# Fitting a minibinder to a Mesonia BLUF protein

The site on this BLUF domain-containing protein from Mesonia posed a mixed chemical problem. An exposed strand offered backbone groups for hydrogen bonding, while the surface beside it interspersed hydrophobic side chains with polar ones. A binder had to cover the first kind without stranding the second.

Target: MHKAICYVSTVSPGLSQDEIEQILLLSQLKNNNAHINGLLLFSNGSFLQIIEGESSIIDNLWKNINYDRRHFNLIKIFEQDVVQENFEDYHSDFVSINTRYSPVKFQEYLNHIQMLDFSSQTAIKNILNSFVKLN

Starting 63-residue minibinder: QEPEEVEVYFIKEGDKTYIVVEDEDGKEYKYEVSNPESEDEILEELALIYYEAYGNVKVRFRQ

In silico complex, binder last:
């Protein structure tokens, strides 16, 4: 059984841009090695992450995310059981260094999540747009 | 253009904390919140979900 979790969070004070870039790179490497699909973006002090995979793996990762002191104020946007076919062709974690996300990249990601319910798709679209506009 | 206005409040159910957002149409959205610290900063994260940019959004707390 697969599930997806999406959240936004605030970066903890005192992290440098180099440390934030390492978080993005290491998370991408770890998730790709564990066959966890999704996205991790950072913009203007906030993280957005979507993780999708086998439910027990995602539950364990979610616990680790909650214990990670490098962020706080986690708002879980959705947690949803997913039909395996929705995400099984998507095997990457995206890393964003800043601020100038292209609309083409946003649309490509939105195409992968269109099997989620409409309110979840709308929330993710709003967050991505906010990341673009705040930068 | 005109800032949208939403009403926001916290609720607790068991040992979990949620934030509820009521939009101008009266629809309610409920989100689980983890490791909350300050309401002002949590509102900045919430604005990402519903609004274009921080500062163009008007939020009303229900106390």
């Amino acid at each position: 059984m697969h599930k997806a979790i999406c959240y936004v969070s605030t970066v903890s004070p005192g992290l440098s841009q180099d440390e934030i870039e390492q978080i993005l790179l290491l998370s991408q490497l770890k998730n790709n090695n564990a066959h966890i699909n999704g996205l991790l973006l950072f913009s203007n002090g906030s993280f957005l992450q979507i993780i999708e995979g086998e439910s027990s793996i995602i539950d364990n990762l979610w616990k680790n995310i909650n214990y990670d002191r490098r962020h706080f104020n986690l708002i879980k946007i959705f947690e949803q059981d997913v039909v395996q076919e929705n995400f099984e062709d998507y095997h990457s974690d995206f890393v964003s260094i800043n601020t100038r996300y292209s609309p083409v990249k946003f649309q490509e990601y939105l195409n992968h999540i269109q099997m989620l319910d409409f309110s979840s798709q709308t929330a993710i679209k709003n967050i991505l747009n906010s990341f673009v506009k705040l930068n | 253009q005109e800032p949208e206005e939403v009403e926001v409040y916290f609720i607790k159910e068991g040992d979990k904390t949620y934030i509820v957002v009521e939009d101008e149409d009266g629809k309610e959205y409920k989100y689980e919140v983890s490791n909350p610290e300050s309401e002002d900063e949590i509102l900045e994260e919430l604005a990402l979900i519903y609004y274009e940019a921080y500062g163009n959004v008007k939020v009303r707390f229900r106390q």

The starting binder laid its third strand along target L74 to K76, ran a loop past target F72 and N73, and rested its helix on the adjoining surface. All structures and effects on binding here are computed estimates, not measurements. Each mutant was compared with the parent sequence, meaning the best design up to that point.

## Mutant 1

S34→R + A47→K was predicted to be strongly deleterious. Binder S34, in the third strand, had hydrogen-bonded to target N66 and paired with the L74 backbone, while helical A47 had no consistent contact. The mutant had no reliable pose. Arginine may have been too long for that junction, though neither substitution was tested alone.

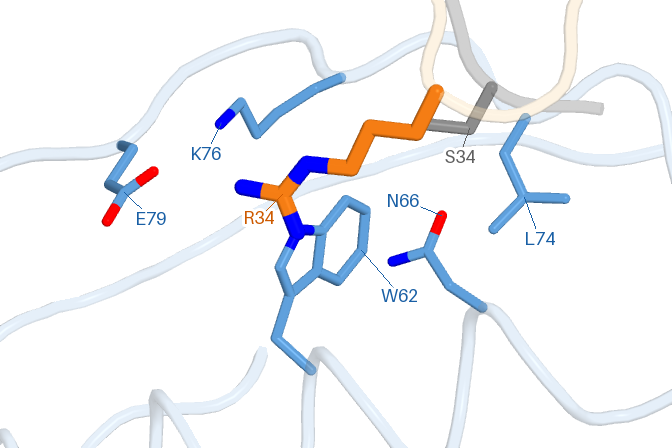
S34→R overlaid on the parent pose near target N66 and L74, with the old side chain gray, the new one orange and target residues blue. Throughout, dashed lines are the polar contacts of just the one model drawn; the discussion ignores those that don't recur across predictions.

## Mutant 2

E45→K + L48→T + I49→V, all in the helix, was predicted to be damaging. Binder E45 had hydrogen-bonded to target T10 and S46, L48 had grazed the surface around I127 and F131, and I49 had rested on I77 and A123. No dependable binding mode emerged, and the simultaneous charge reversal and loss of hydrophobic bulk obscured the cause.

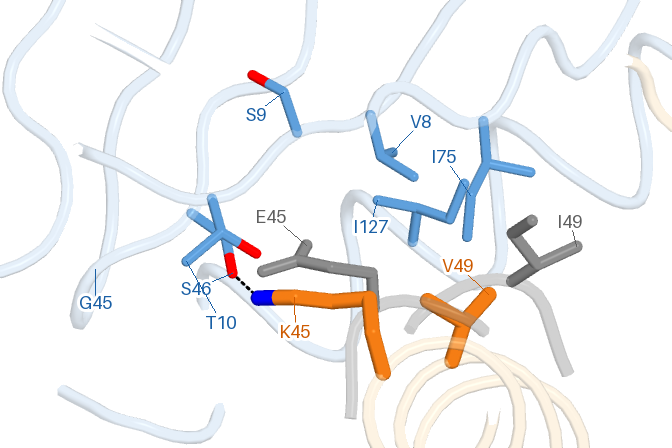
E45→K and I49→V near target T10, S46, I75 and I127.

## Mutant 3

For E37→D + E41→D, the predicted effect was severely damaging. Both glutamates, in the binder's loop and helix respectively, had lain against target F72. Aspartate keeps the charge but has one less methylene to offer an aromatic ring, which might explain why the complex became uncertain.

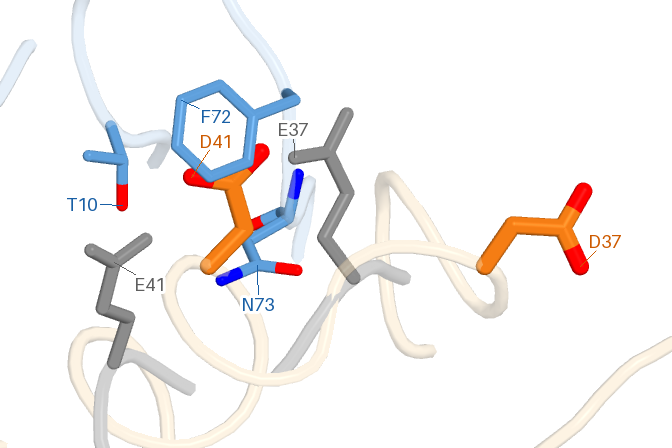
E37→D and E41→D overlaid on the parent pose beside target F72 and N73.

## Mutant 4

L48→V + I49→T was predicted to be highly deleterious. The binder gave up a marginal contact at 48 and the isoleucine that had met target I77 and A123, and could not be placed reliably. Both replacements are smaller and favor helices less, and threonine brings a hydroxyl to a hydrophobic patch.

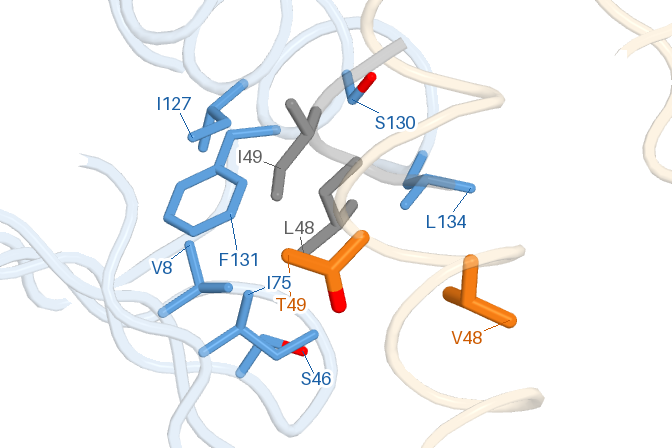
L48→V and I49→T overlaid on the parent pose near target I75, I127 and F131.

## Mutant 5

E45→K + L48→T was predicted to be deleterious. As in mutant 2, no well-defined pose replaced the hydrogen bonds from binder E45 to target T10 and S46. I49→V was therefore unnecessary for that loss, but the remaining two substitutions could not be separated.

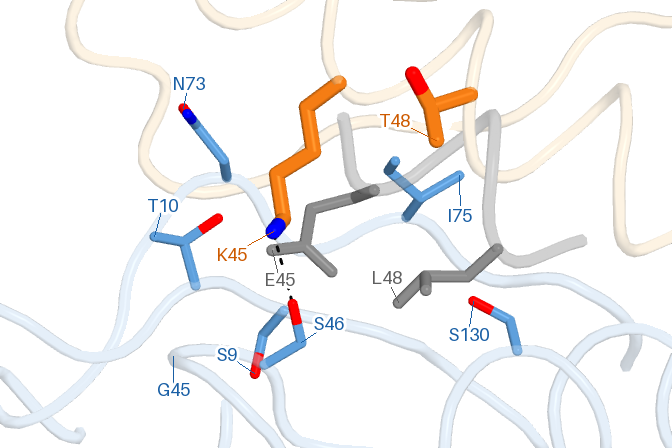
E45→K and L48→T near target T10, S46 and S130.

## Mutant 6

The prediction for E32→R + I49→L was strongly damaging. Binder E32, in the third strand, had formed a salt bridge with target K76, so arginine would put like charges together. Leucine also reshaped the side chain facing target I77. Either could have contributed to the unresolved pose.

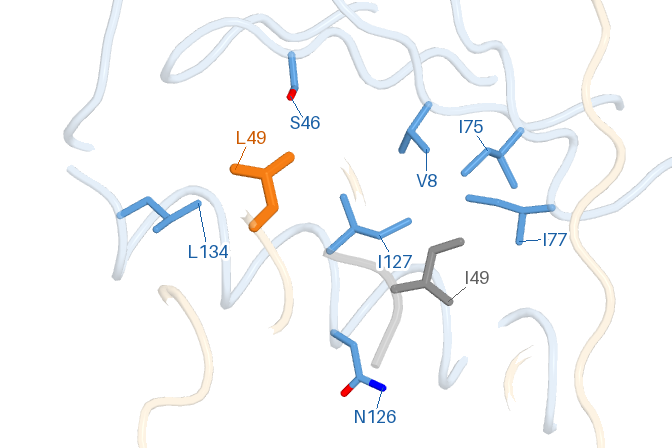
I49→L overlaid on the parent pose near target I75, I77 and I127.

## Mutant 7

Y31→V + E32→W was predicted to be very damaging. Binder Y31 had covered target I75 and I77, next to the E32 salt bridge with K76. Valine has less reach than a ring and tryptophan carries no charge, so both interactions plausibly suffered. No trustworthy pose remained.

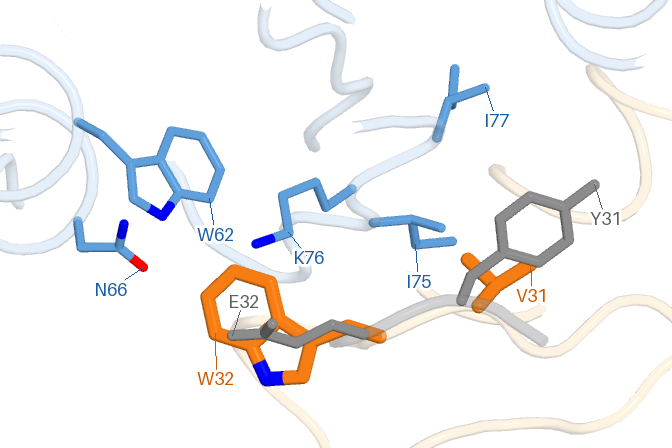
Y31→V and E32→W overlaid on the parent pose along target I75, K76 and I77.

## Mutant 8

L46→R + I49→M was predicted to be severely deleterious. These helix residues had contacted target I75 and I77 respectively, and the mutant's placement was uncertain. A large charged group probably suited the I75 surface poorly, although flexible methionine may have shared the blame.

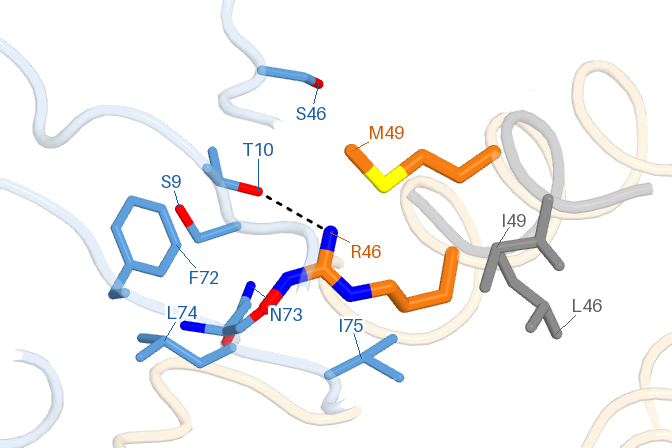
L46→R and I49→M near target S46, N73 and I75.

## Mutant 9

With E32→R + E41→I, a strongly deleterious effect was predicted. Binder E41 had leaned on target F72, and E32 had paired with K76. This second arginine mutant also lacked a reliable pose, consistent with repulsion from K76 without proving it.

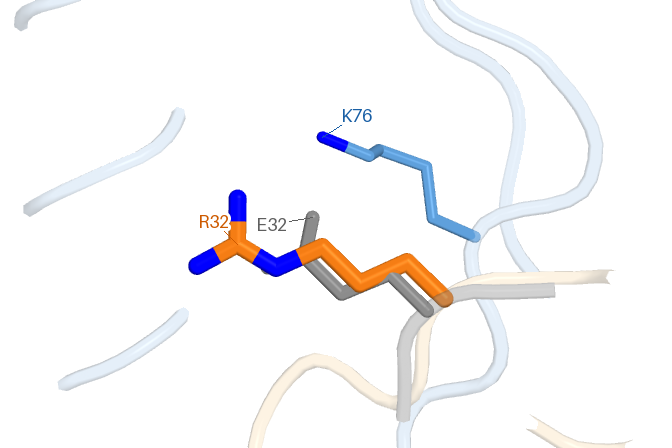
E32→R overlaid on the parent pose beside target K76.

## Mutant 10

E32→R + L48→F + Y51→F was predicted to be highly damaging. Binder L48 and Y51 had only brushed the target helix near N126 and S130, and no convincing complex formed with phenylalanines there. The recurring arginine opposite target K76 was the likeliest culprit, leaving the rings' own effects unknown.

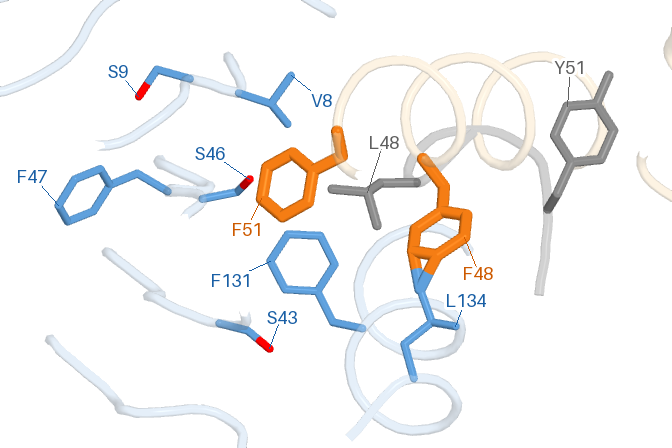
L48→F and Y51→F near target S46, F131 and L134.

## Mutant 11

P36→I + L46→G was predicted to be advantageous and became the parent sequence. Loop position 36 grazed target N73 before and after, while glycine gave up most of the helix leucine's contact with I75. The binder shifted, bringing its V33 onto target I75 and its N35 onto L74. Binder E41 left target F72, and E45 lost S9 and T10.

Removing bulk may have allowed a better seating, despite glycine's usual cost in a helix. Replacing proline may also have freed the loop.

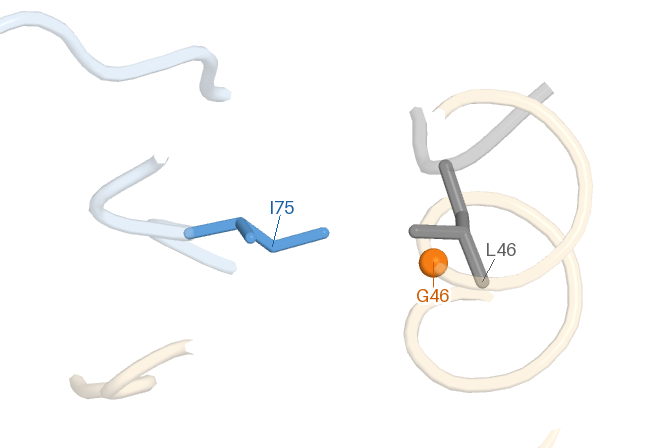
L46→G beside target I75.

## Mutant 12

E32→A + S34→Q + G46→S was predicted to be strongly damaging. It removed the charge facing target K76, lengthened the side chain bonded to N66, and added a hydroxyl near I75. The pose became unreliable. Crowding at binder position 34 would fit mutant 1, but was not isolated.

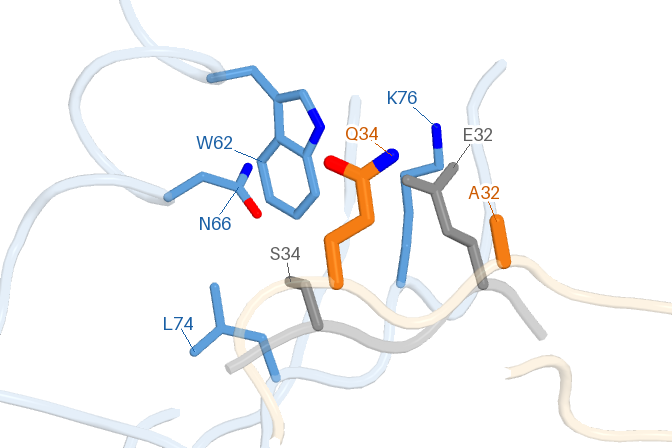
E32→A and S34→Q overlaid on the parent pose near target N66, L74 and K76.

## Mutant 13

E45→K + E52→K was predicted to be beneficial, and both helix substitutions were kept. Binder K45 retained the glutamate's contact with target I75 and added a hydrogen bond to S46. K52 stayed on target S130 but left I127, and binder N35 lost F72.

Lysine can lay its methylenes on a hydrophobic residue while reaching a hydroxyl beyond. Its different showing in mutants 2 and 5 could reflect L48→T there, or the shifted pose and K52 here.

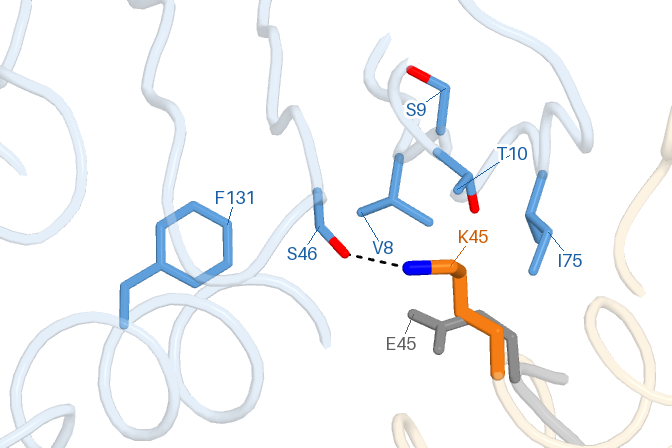
E45→K near target S9, T10, S46 and I75.

## Mutant 14

For V8→I + F10→L + Y31→F, the prediction was advantageous, giving a new parent sequence. Binder positions 8 and 10, in the first strand, had no consistent target contact before or after. F31 kept the tyrosine's contact with target I77 but not I75. Binder N35 regained target F72, K45 reached S9 and A53 met A123, while S38 lost a backbone hydrogen bond to N73.

Shedding a hydroxyl beside isoleucine may have helped, as may repacking within the binder.

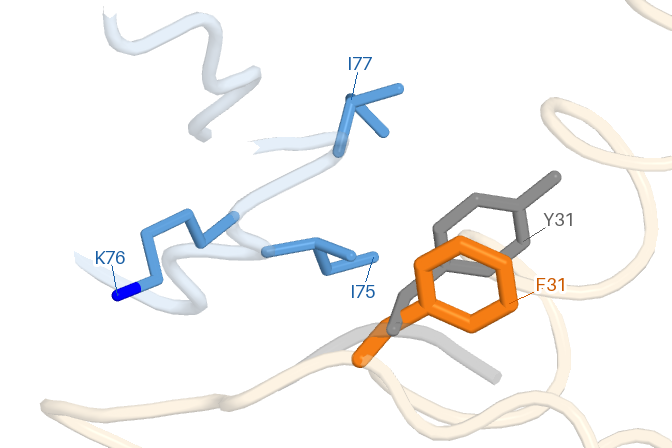
Y31→F beside target I75, K76 and I77.

## Mutant 15

S34→D + Y54→K was predicted to be very deleterious. It put a carboxylate where serine had bonded to target N66 and a charged chain where the helix's tyrosine had covered A123. Both could be costly to bury, and no credible pose was found.

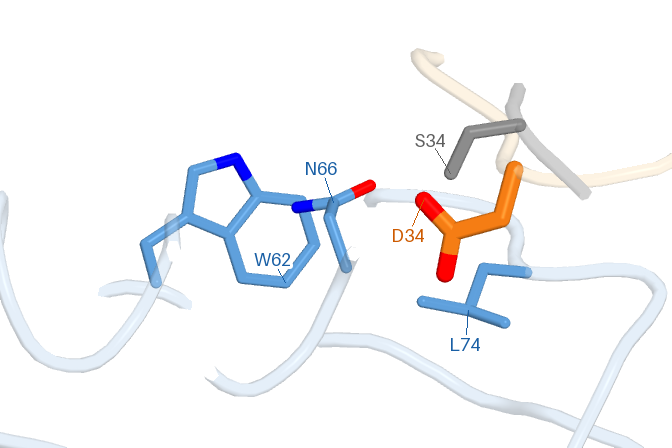
S34→D overlaid on the parent pose near target W62, N66 and L74.

## Mutant 16

E32→A + K52→H + A53→Q was predicted to be severely damaging. Binder A32 kept its backbone pairing with target K76 but lost the salt bridge. H52 gained hydrogen bonds to target N126 and S130, whereas Q53 kept A123 but lost the alanine's contacts with N126 and I127. Binder Y54 left target A123, and I49 gained I75 and I77.

The new contacts apparently did not compensate for the missing charge pair, the larger side chain at 53, or both.

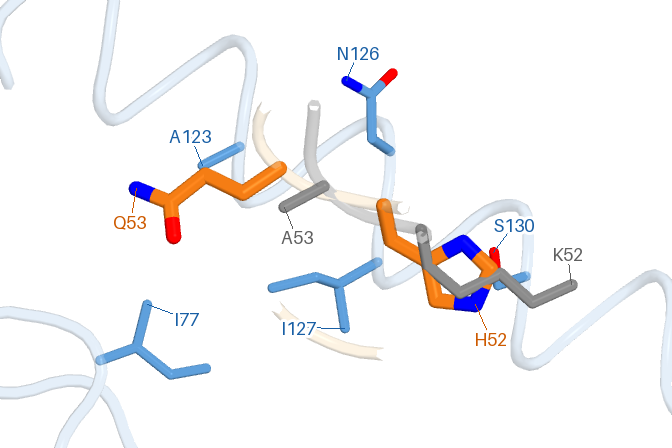
K52→H and A53→Q near target A123, N126, I127 and S130.

## The final design

Mutant 14 was the best overall, with a confidently modelled interface and a large predicted advantage over the start. It carried V8→I + F10→L + Y31→F + P36→I + E45→K + L46→G + E52→K.

Final sequence: QEPEEVEIYLIKEGDKTYIVVEDEDGKEYKFEVSNIESEDEILEKGALIYYKAYGNVKVRFRQ

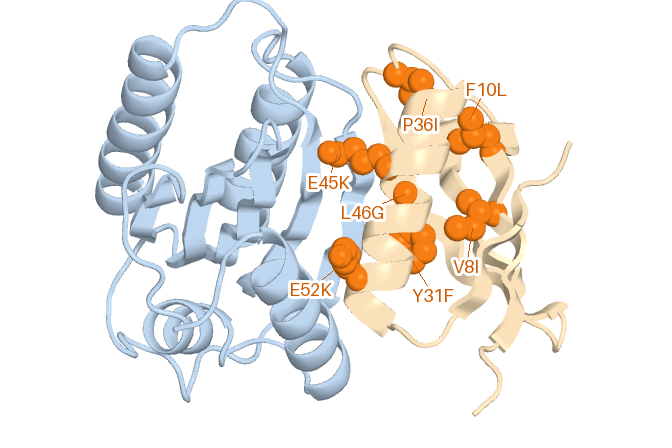
The final complex, with the target pale blue, the binder pale orange and side chains changed from the start as orange spheres.

## What the target wants

The predictions favored backbone pairing of binder 32, 34 and 35 with target K76, L74 and N73, supported by glutamate at 32 for the salt bridge and a small serine at 34 for N66. Binder N35 and E37 lay against target F72.

They also favored hydrophobic cover, with binder I19, V33 and I42 on target I75, F31 on I77, I49 on V8 and I127, and A53 and Y54 on A123. With glycine at binder 46, lysines at 45 and 52 suited the polar rim at target T10, S46 and S130.

Every mutant that replaced binder E32, S34 or I49 was predicted to be deleterious. Positive charge opposite target K76, larger residues at binder 34 or 53, arginine at 46 and shortened acids near target F72 all looked worth avoiding. These preferences remain inferences, because no substitution was tested alone.